The target is GTPase activating protein homolog 4 (mgp4) from Dictyostelium discoideum.

Target sequence: IPIEEIMFKQKSKFPNLDIPYILVLLVNLIKKLDNGMGMKTEGIFRIPGHTSEVNALKKLINEQGEYQFPPDLYSIHPIASLLKLWLREMPQPLIPNYVYDKSLECQSIEEFIVFFKFLPASNQKIITYLAGFLNELVQPDNVVTSKMNLDNVAMVFAPSFLRCDSQDMILANVDREKTLVKLIIEGYLKLS

Starting nanobody, numbered sequentially rather than by an antibody scheme: EVQLVESGGGLVQPGGSLRLSCAASGFTFSDYAMGWFRQAPGQEREFVAFITWDSGSTDYSDSAKGRFTISRDNAKNTVYLQMNSLKPEDTGVYFCAASRDYWTEGDFYDYWGQGTQVTVSS

A model of the two together, with the target as the first chain:
Amino acid sequence: IPIEEIMFKQKSKFPNLDIPYILVLLVNLIKKLDNGMGMKTEGIFRIPGHTSEVNALKKLINEQGEYQFPPDLYSIHPIASLLKLWLREMPQPLIPNYVYDKSLECQSIEEFIVFFKFLPASNQKIITYLAGFLNELVQPDNVVTSKMNLDNVAMVFAPSFLRCDSQDMILANVDREKTLVKLIIEGYLKLS
Amino acid sequence: EVQLVESGGGLVQPGGSLRLSCAASGFTFSDYAMGWFRQAPGQEREFVAFITWDSGSTDYSDSAKGRFTISRDNAKNTVYLQMNSLKPEDTGVYFCAASRDYWTEGDFYDYWGQGTQVTVSS
Repeated sequence: IPIEEIMFKQKSKFPNLDIPYILVLLVNLIKKLDNGMGMKTEGIFRIPGHTSEVNALKKLINEQGEYQFPPDLYSIHPIASLLKLWLREMPQPLIPNYVYDKSLECQSIEEFIVFFKFLPASNQKIITYLAGFLNELVQPDNVVTSKMNLDNVAMVFAPSFLRCDSQDMILANVDREKTLVKLIIEGYLKLS
Repeated sequence: EVQLVESGGGLVQPGGSLRLSCAASGFTFSDYAMGWFRQAPGQEREFVAFITWDSGSTDYSDSAKGRFTISRDNAKNTVYLQMNSLKPEDTGVYFCAASRDYWTEGDFYDYWGQGTQVTVSS
């Protein structure tokens, strides 16, 4: 469902939250689980959660409408998988298709900001939030154990940020998409 | 010029085994997750299994779990599906697919093979 509809539906429970609550829920679970060591999990965002667990978590969140389940029942990998899946299932990518080609031309975060500031407010806030989380994730203290450095994280998150509409350009744009996501993660402080 | 070519399909009796192969070319194979999907006549394509790029992590649909094994050989740019204890319900066209991430939703896969027929019948 579109971001605007999500924000409308959650307003009664979370009137002061300006991004979808499911993002905050999943990110906080990742940081909190395993005695606060979730971001150090080897292969986080690369190793899949079991499909049955991802589907059960998704169904529970969607059907019950209650975001306050006991989060301690879920391991890191299904939660990480669901975060990527949730972003991928959105009707429009976080970086909308109308700026896709222009975004891939960026050589710096400053060039990205030129059009970023004109994106819908929800897109700006979600991108900034995720970039901050991913920046923390790729800090050396986490990477030494997780083995998920900036390159790795940018590669696995590129499909969650961008969608190539042209079948014949998918391969040509893989490295460009990764590079853009790296720029966003490294430069996230300038987005706000 | 991306190509995924499945082979190894055929006719087999219930309880039998088949090993499907999918040869990939035209992209950096080790950067892609691979999936197997199947489609019976008149039905939607359904997920069977995926395998992550070079880590070898796998998962399966409920119907495949315990009977099927997905594997990959990055040196040969090939993904495999070992199918054991085959049932008539396993009949269909089996497709391999490639994506930069792992998914059970076929619509998220970028490249598809043309499929290989598997028929389980006495």

All structures and changes in binding described here are computational predictions, unconfirmed by experiment.

## Variant 1: F50L, W103Y

With F50L in CDR2 and W103Y in CDR3, the variant ranks level with the starting design, which remains the parent. Leucine keeps phenylalanine's contact with target P48. Tyrosine gives up tryptophan's packing against target K84 and L85, but stays against R88 and hydrogen-bonds to it. Elsewhere, binder Y32 loses target L171, while binder D101 gains packing against target K84 and binder Y102 hydrogen-bonds to the backbone of target I47. Gains and losses may cancel.

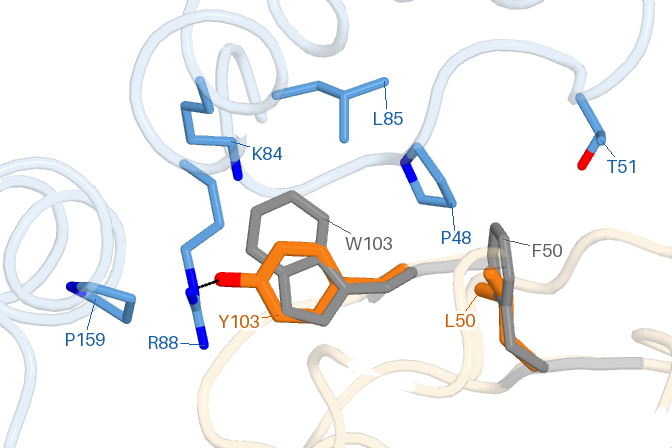
W103Y and F50L near target P48, K84, L85 and R88, with old side chains gray, new ones orange and target residues blue. The close-ups each come from a single predicted structure, whose polar contacts are dashed; the discussion ignores those that don't recur across predictions.

## Variant 2: Y32I, W53E

Combining Y32I in CDR1 with W53E in CDR2 ranks far worse. In the parent, Y32 rests against target L171, and W53 against target R46 and V156. The variant cannot be placed reliably, so its contacts are unknown. Losing aromatic surface is a plausible cause, but neither mutation can be singled out.

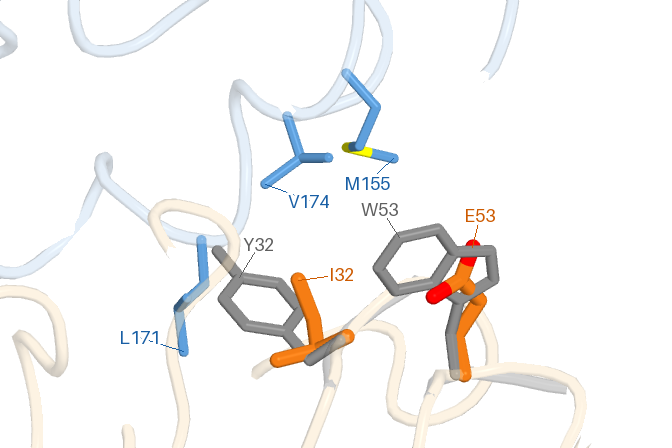
Y32I and W53E, with the parent overlaid on the new pose, near target M155, L171 and V174.

## Variant 3: D31S, S57E

D31S in CDR1 and S57E in CDR2 are together computed to be favorable, and this variant becomes the parent. Position 31 makes no lasting target contact in either form. Serine 57 touches only target P48, whereas the longer glutamate also reaches I47. That reach may help, though the mutations are not tested apart.

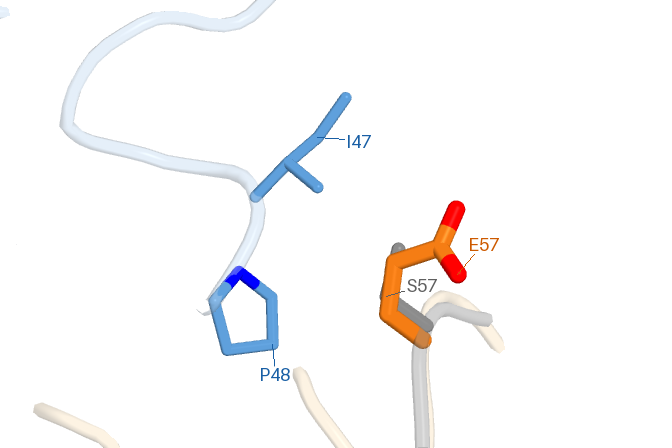
S57E beside target I47 and P48.

## Variant 4: S31D, S99T, W103Y

The reversion S31D, joined by S99T and W103Y in CDR3, ranks far worse than the new parent. Y103 retains target R88 but loses K84 and L85. Positions 31 and 99 have no stable target contact before or after, so the contacts do not readily explain so large a drop.

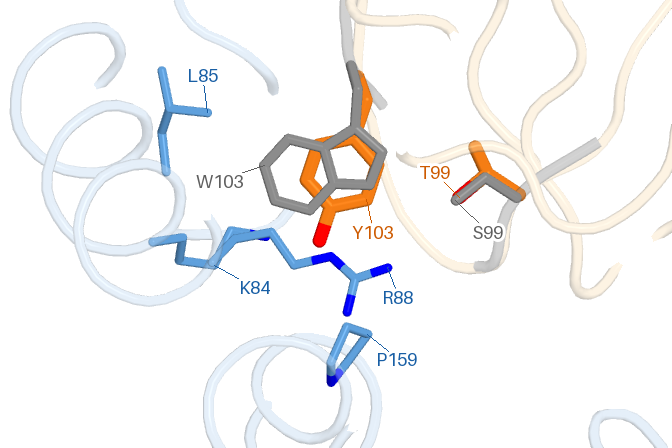
W103Y and S99T, with target K84, L85, R88 and P159.

## Variant 5: S31D, S55R, W103Y

When S31D and W103Y come with S55R in CDR2, the ranking is essentially unchanged. D31 stays out of contact, and Y103 packs against and hydrogen-bonds to target R88 while losing K84 and L85. Unlike serine, R55 lies against target R46, where repulsion between positive charges may offset the added packing.

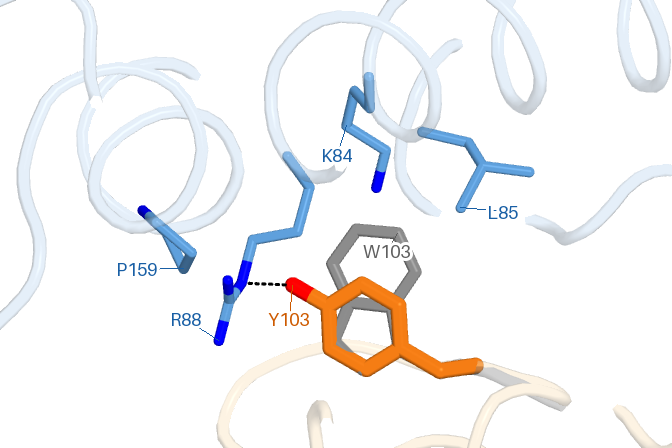
W103Y among target K84, L85, R88 and P159.

## Variant 6: S31D, W103Y, E105P

S31D and W103Y, now with E105P in CDR3, are computed to be probably unfavorable. Position 103 again narrows its contact to target R88, and neither 31 nor 105 engages the target steadily in either form. Proline could constrain the loop awkwardly, but the contacts do not show this.

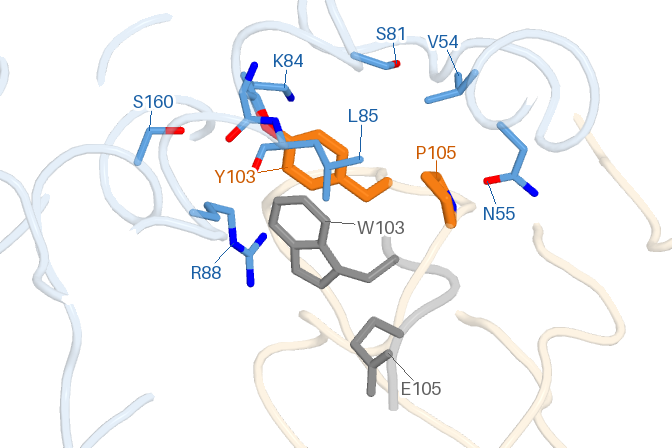
W103Y and E105P, with target residues including K84, L85 and R88.

## Variant 7: W103Y

Alone, W103Y ranks about the same, and variant 3 remains the parent. The smaller ring still lies against target R88, so tryptophan's contacts with target K84 and L85 appear dispensable. This shifts suspicion in variants 4 and 6 toward S99T and E105P, alone or in combination with their companions.

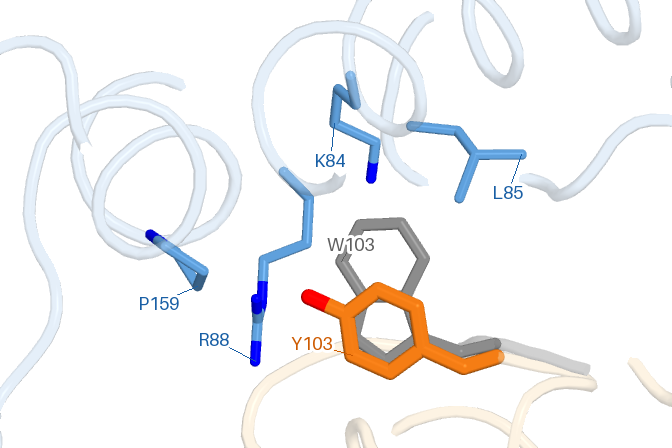
W103Y beside target K84, L85, R88 and P159.

## Variant 8: S30D, Y32W, F50Y, W103Y, D110E

This variant carries S30D and Y32W in CDR1, F50Y in CDR2, and W103Y and D110E in CDR3. It ranks better, and all five mutations pass into the parent.

W32 keeps tyrosine's contact with target L171 and extends to I170, a hydrophobic pair well suited to a larger ring. Y50 stays on target P48, Y103 keeps only target R88, and position 30 remains without a steady contact. E110 preserves the backbone hydrogen bond with target Q167 and the packing against I170, while binder Y111 loses target Q167. Y32W is an appealing explanation, but it is not isolated.

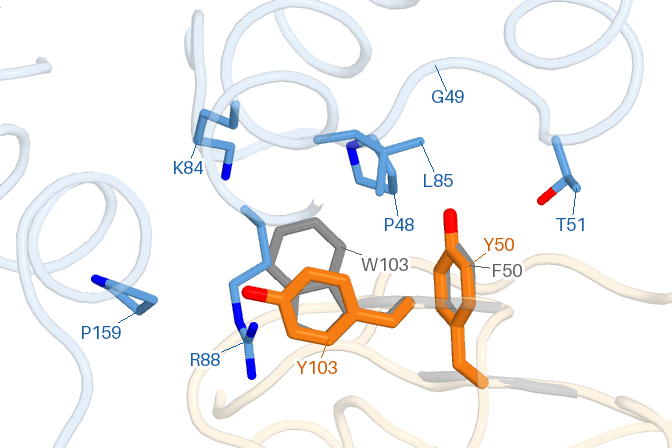
W103Y and F50Y, with target residues including P48, T51, L85 and R88.

## Variant 9: S55E

S55E in CDR2 is computed to be neutral and is not kept. Serine only grazes target R46, and glutamate finds no stable partner despite its complementary charge. Binder Y111 regains target Q167, while binder R100 loses its salt bridge to target E177.

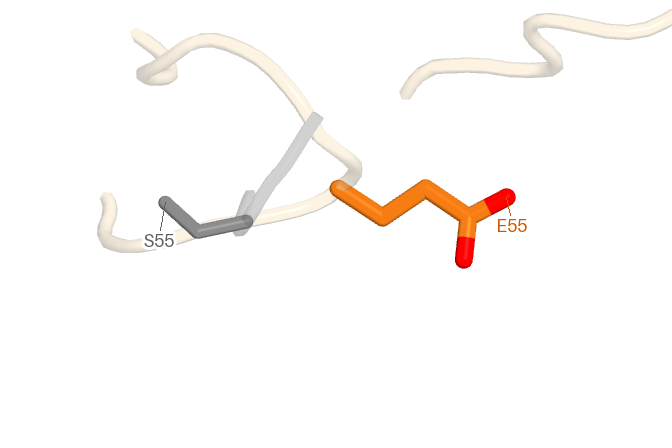
S55E, with the parent overlaid on the new pose and no target residue near enough to draw.

## Variant 10: W32Y, Y50F, E110D

The three reversions W32Y, Y50F and E110D rank worse than the parent. Position 32 holds target L171 but loses I170, while positions 50 and 110 keep their contacts. Binder Y111 picks up target Q167 and I170, and binder Y102 loses its packing against target S81. Since D30 and Y103 remain, the reverted trio likely contributes to the gain in variant 8.

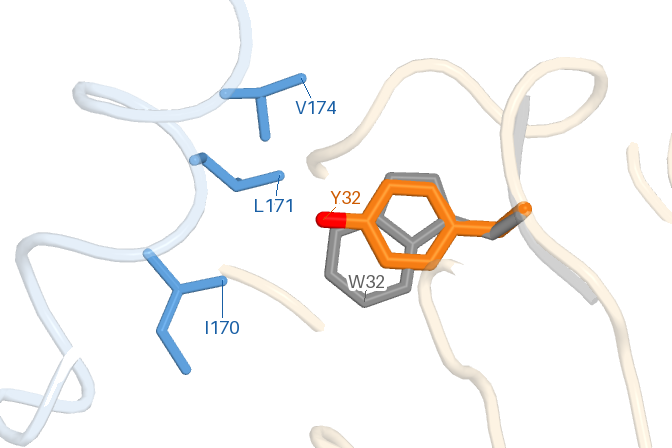
W32Y next to target I170, L171 and V174.

## Variant 11: S31D

On its own, S31D in CDR1 leaves the ranking about where it is, and variant 8 stays the parent. Neither side chain engages the target consistently, although binder Y111 gains contact with target I170. Position 31 seems indifferent to this swap, which points to S57E as the useful mutation in variant 3.

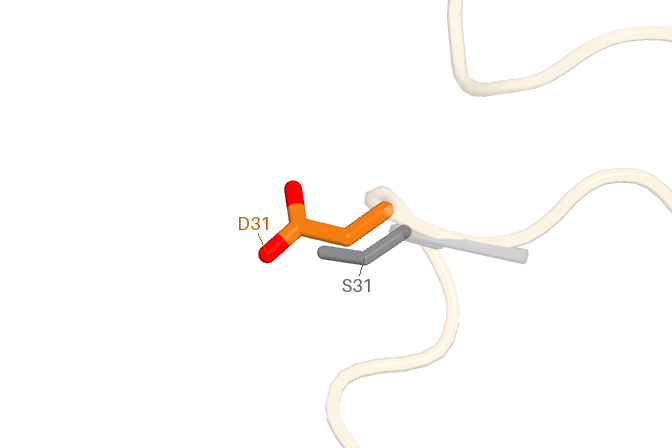
S31D, with no target residue close enough to show.

## Variant 12: E57D, E105Q

E57D in CDR2 with E105Q in CDR3 ranks slightly better, giving a new parent. The shorter aspartate keeps target P48 but lets go of I47, so reaching I47 is apparently not essential; the negative charge common to both side chains, near target R46, may matter more. Q105 brushes target L85 and E89, where glutamate has no steady contact. Removing a negative charge near target E89 may help, but the two effects cannot be separated.

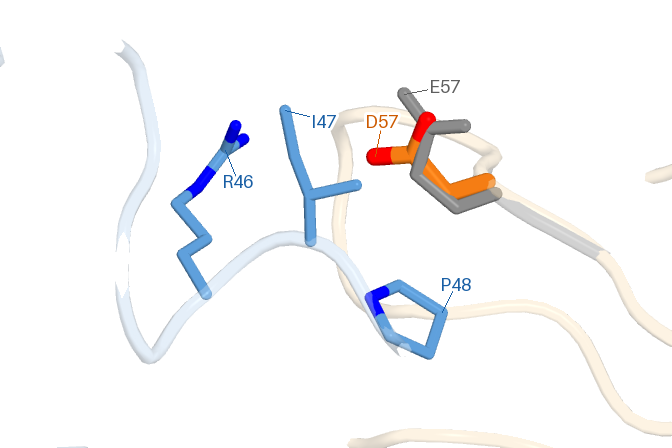
E57D beside target R46, I47 and P48.

## Variant 13: F27W, S55I

The pairing of F27W in CDR1 and S55I in CDR2 is computed to be unfavorable. Tryptophan touches target L171 just as phenylalanine does. In this parent S55 hydrogen-bonds to target R46, which an isoleucine side chain cannot do. Binder W53 gains target M155, and binder D57 gains target I47 and a salt bridge to R46, evidently without compensating. Arginine and glutamate are tolerated at 55 in earlier parents, so the cost could lie in losing this newer bond, in isoleucine's hydrophobicity, or in the bulk of W27.

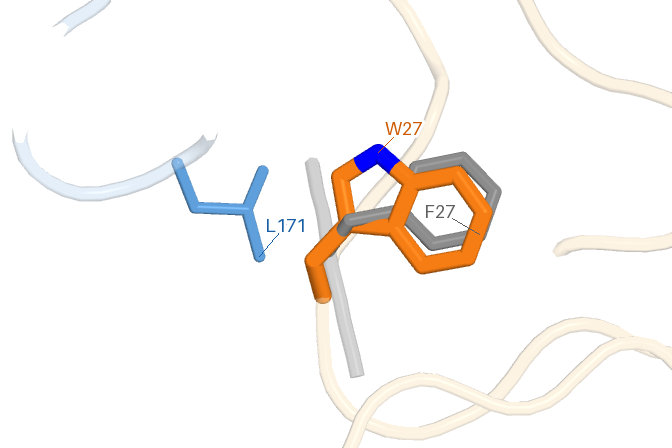
F27W beside target L171.

## Variant 14: S31D, S99A, E110D

S31D, with S99A and E110D in CDR3, ranks on a par with the parent and is not carried forward. Positions 31 and 99 still lack lasting target contacts, and D110 meets target Q167 and I170 as glutamate does. Either acid seems to serve, leaving positions 32 and 50 as the likelier causes in variant 10. Alanine's tolerance at 99 hints that branched threonine disturbs the loop in variant 4.

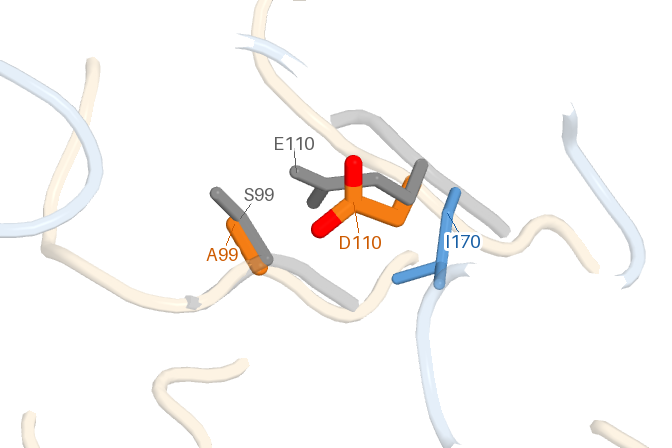
E110D and S99A, with target I170.

## The resulting design

Variant 12 is the best overall and ranks far better than the start, with a confidently predicted interface. It carries S30D, D31S, Y32W, F50Y, S57D, W103Y, E105Q and D110E.

Final sequence: EVQLVESGGGLVQPGGSLRLSCAASGFTFDSWAMGWFRQAPGQEREFVAYITWDSGDTDYSDSAKGRFTISRDNAKNTVYLQMNSLKPEDTGVYFCAASRDYYTQGDFYEYWGQGTQVTVSS

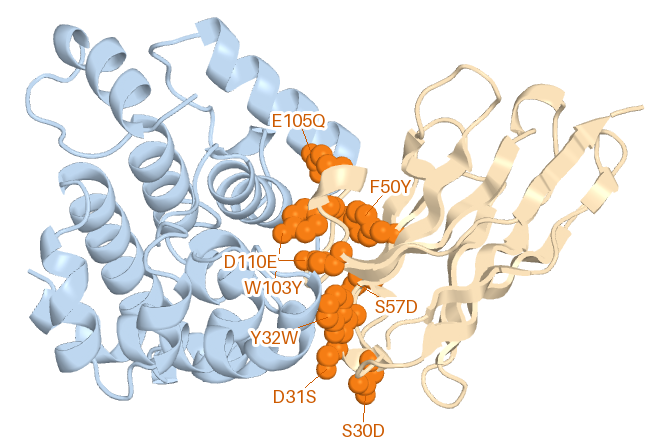
The whole final complex, with the target pale blue, the binder pale orange and side chains that differ from the start as orange spheres.

The predictions favor a binder that covers target I170 and L171 with hydrophobic surface: binder V2, F27 and Y111 meet L171, and W32 spans both. In CDR2 they favor aromatic Y50 on target P48 and W53 on target R46 and V156, with binder D54 and S55 as polar partners for that arginine and an acid at 57. Binder D59 hydrogen-bonds to target T51.

In CDR3, the modelled interface pairs R100 with target E177 and D101 with target K84. Aromatic rings sit along a target helix, with binder Y102 at target S81 and binder Y103 and F108 at target R88. Either tyrosine or tryptophan suits 103, and either acid suits 110.

The predictions disfavor removing the aromatics at 32 and 53 together, combining F27W with S55I, threonine at 99 and probably proline at 105, though each caution comes from a variant with several mutations.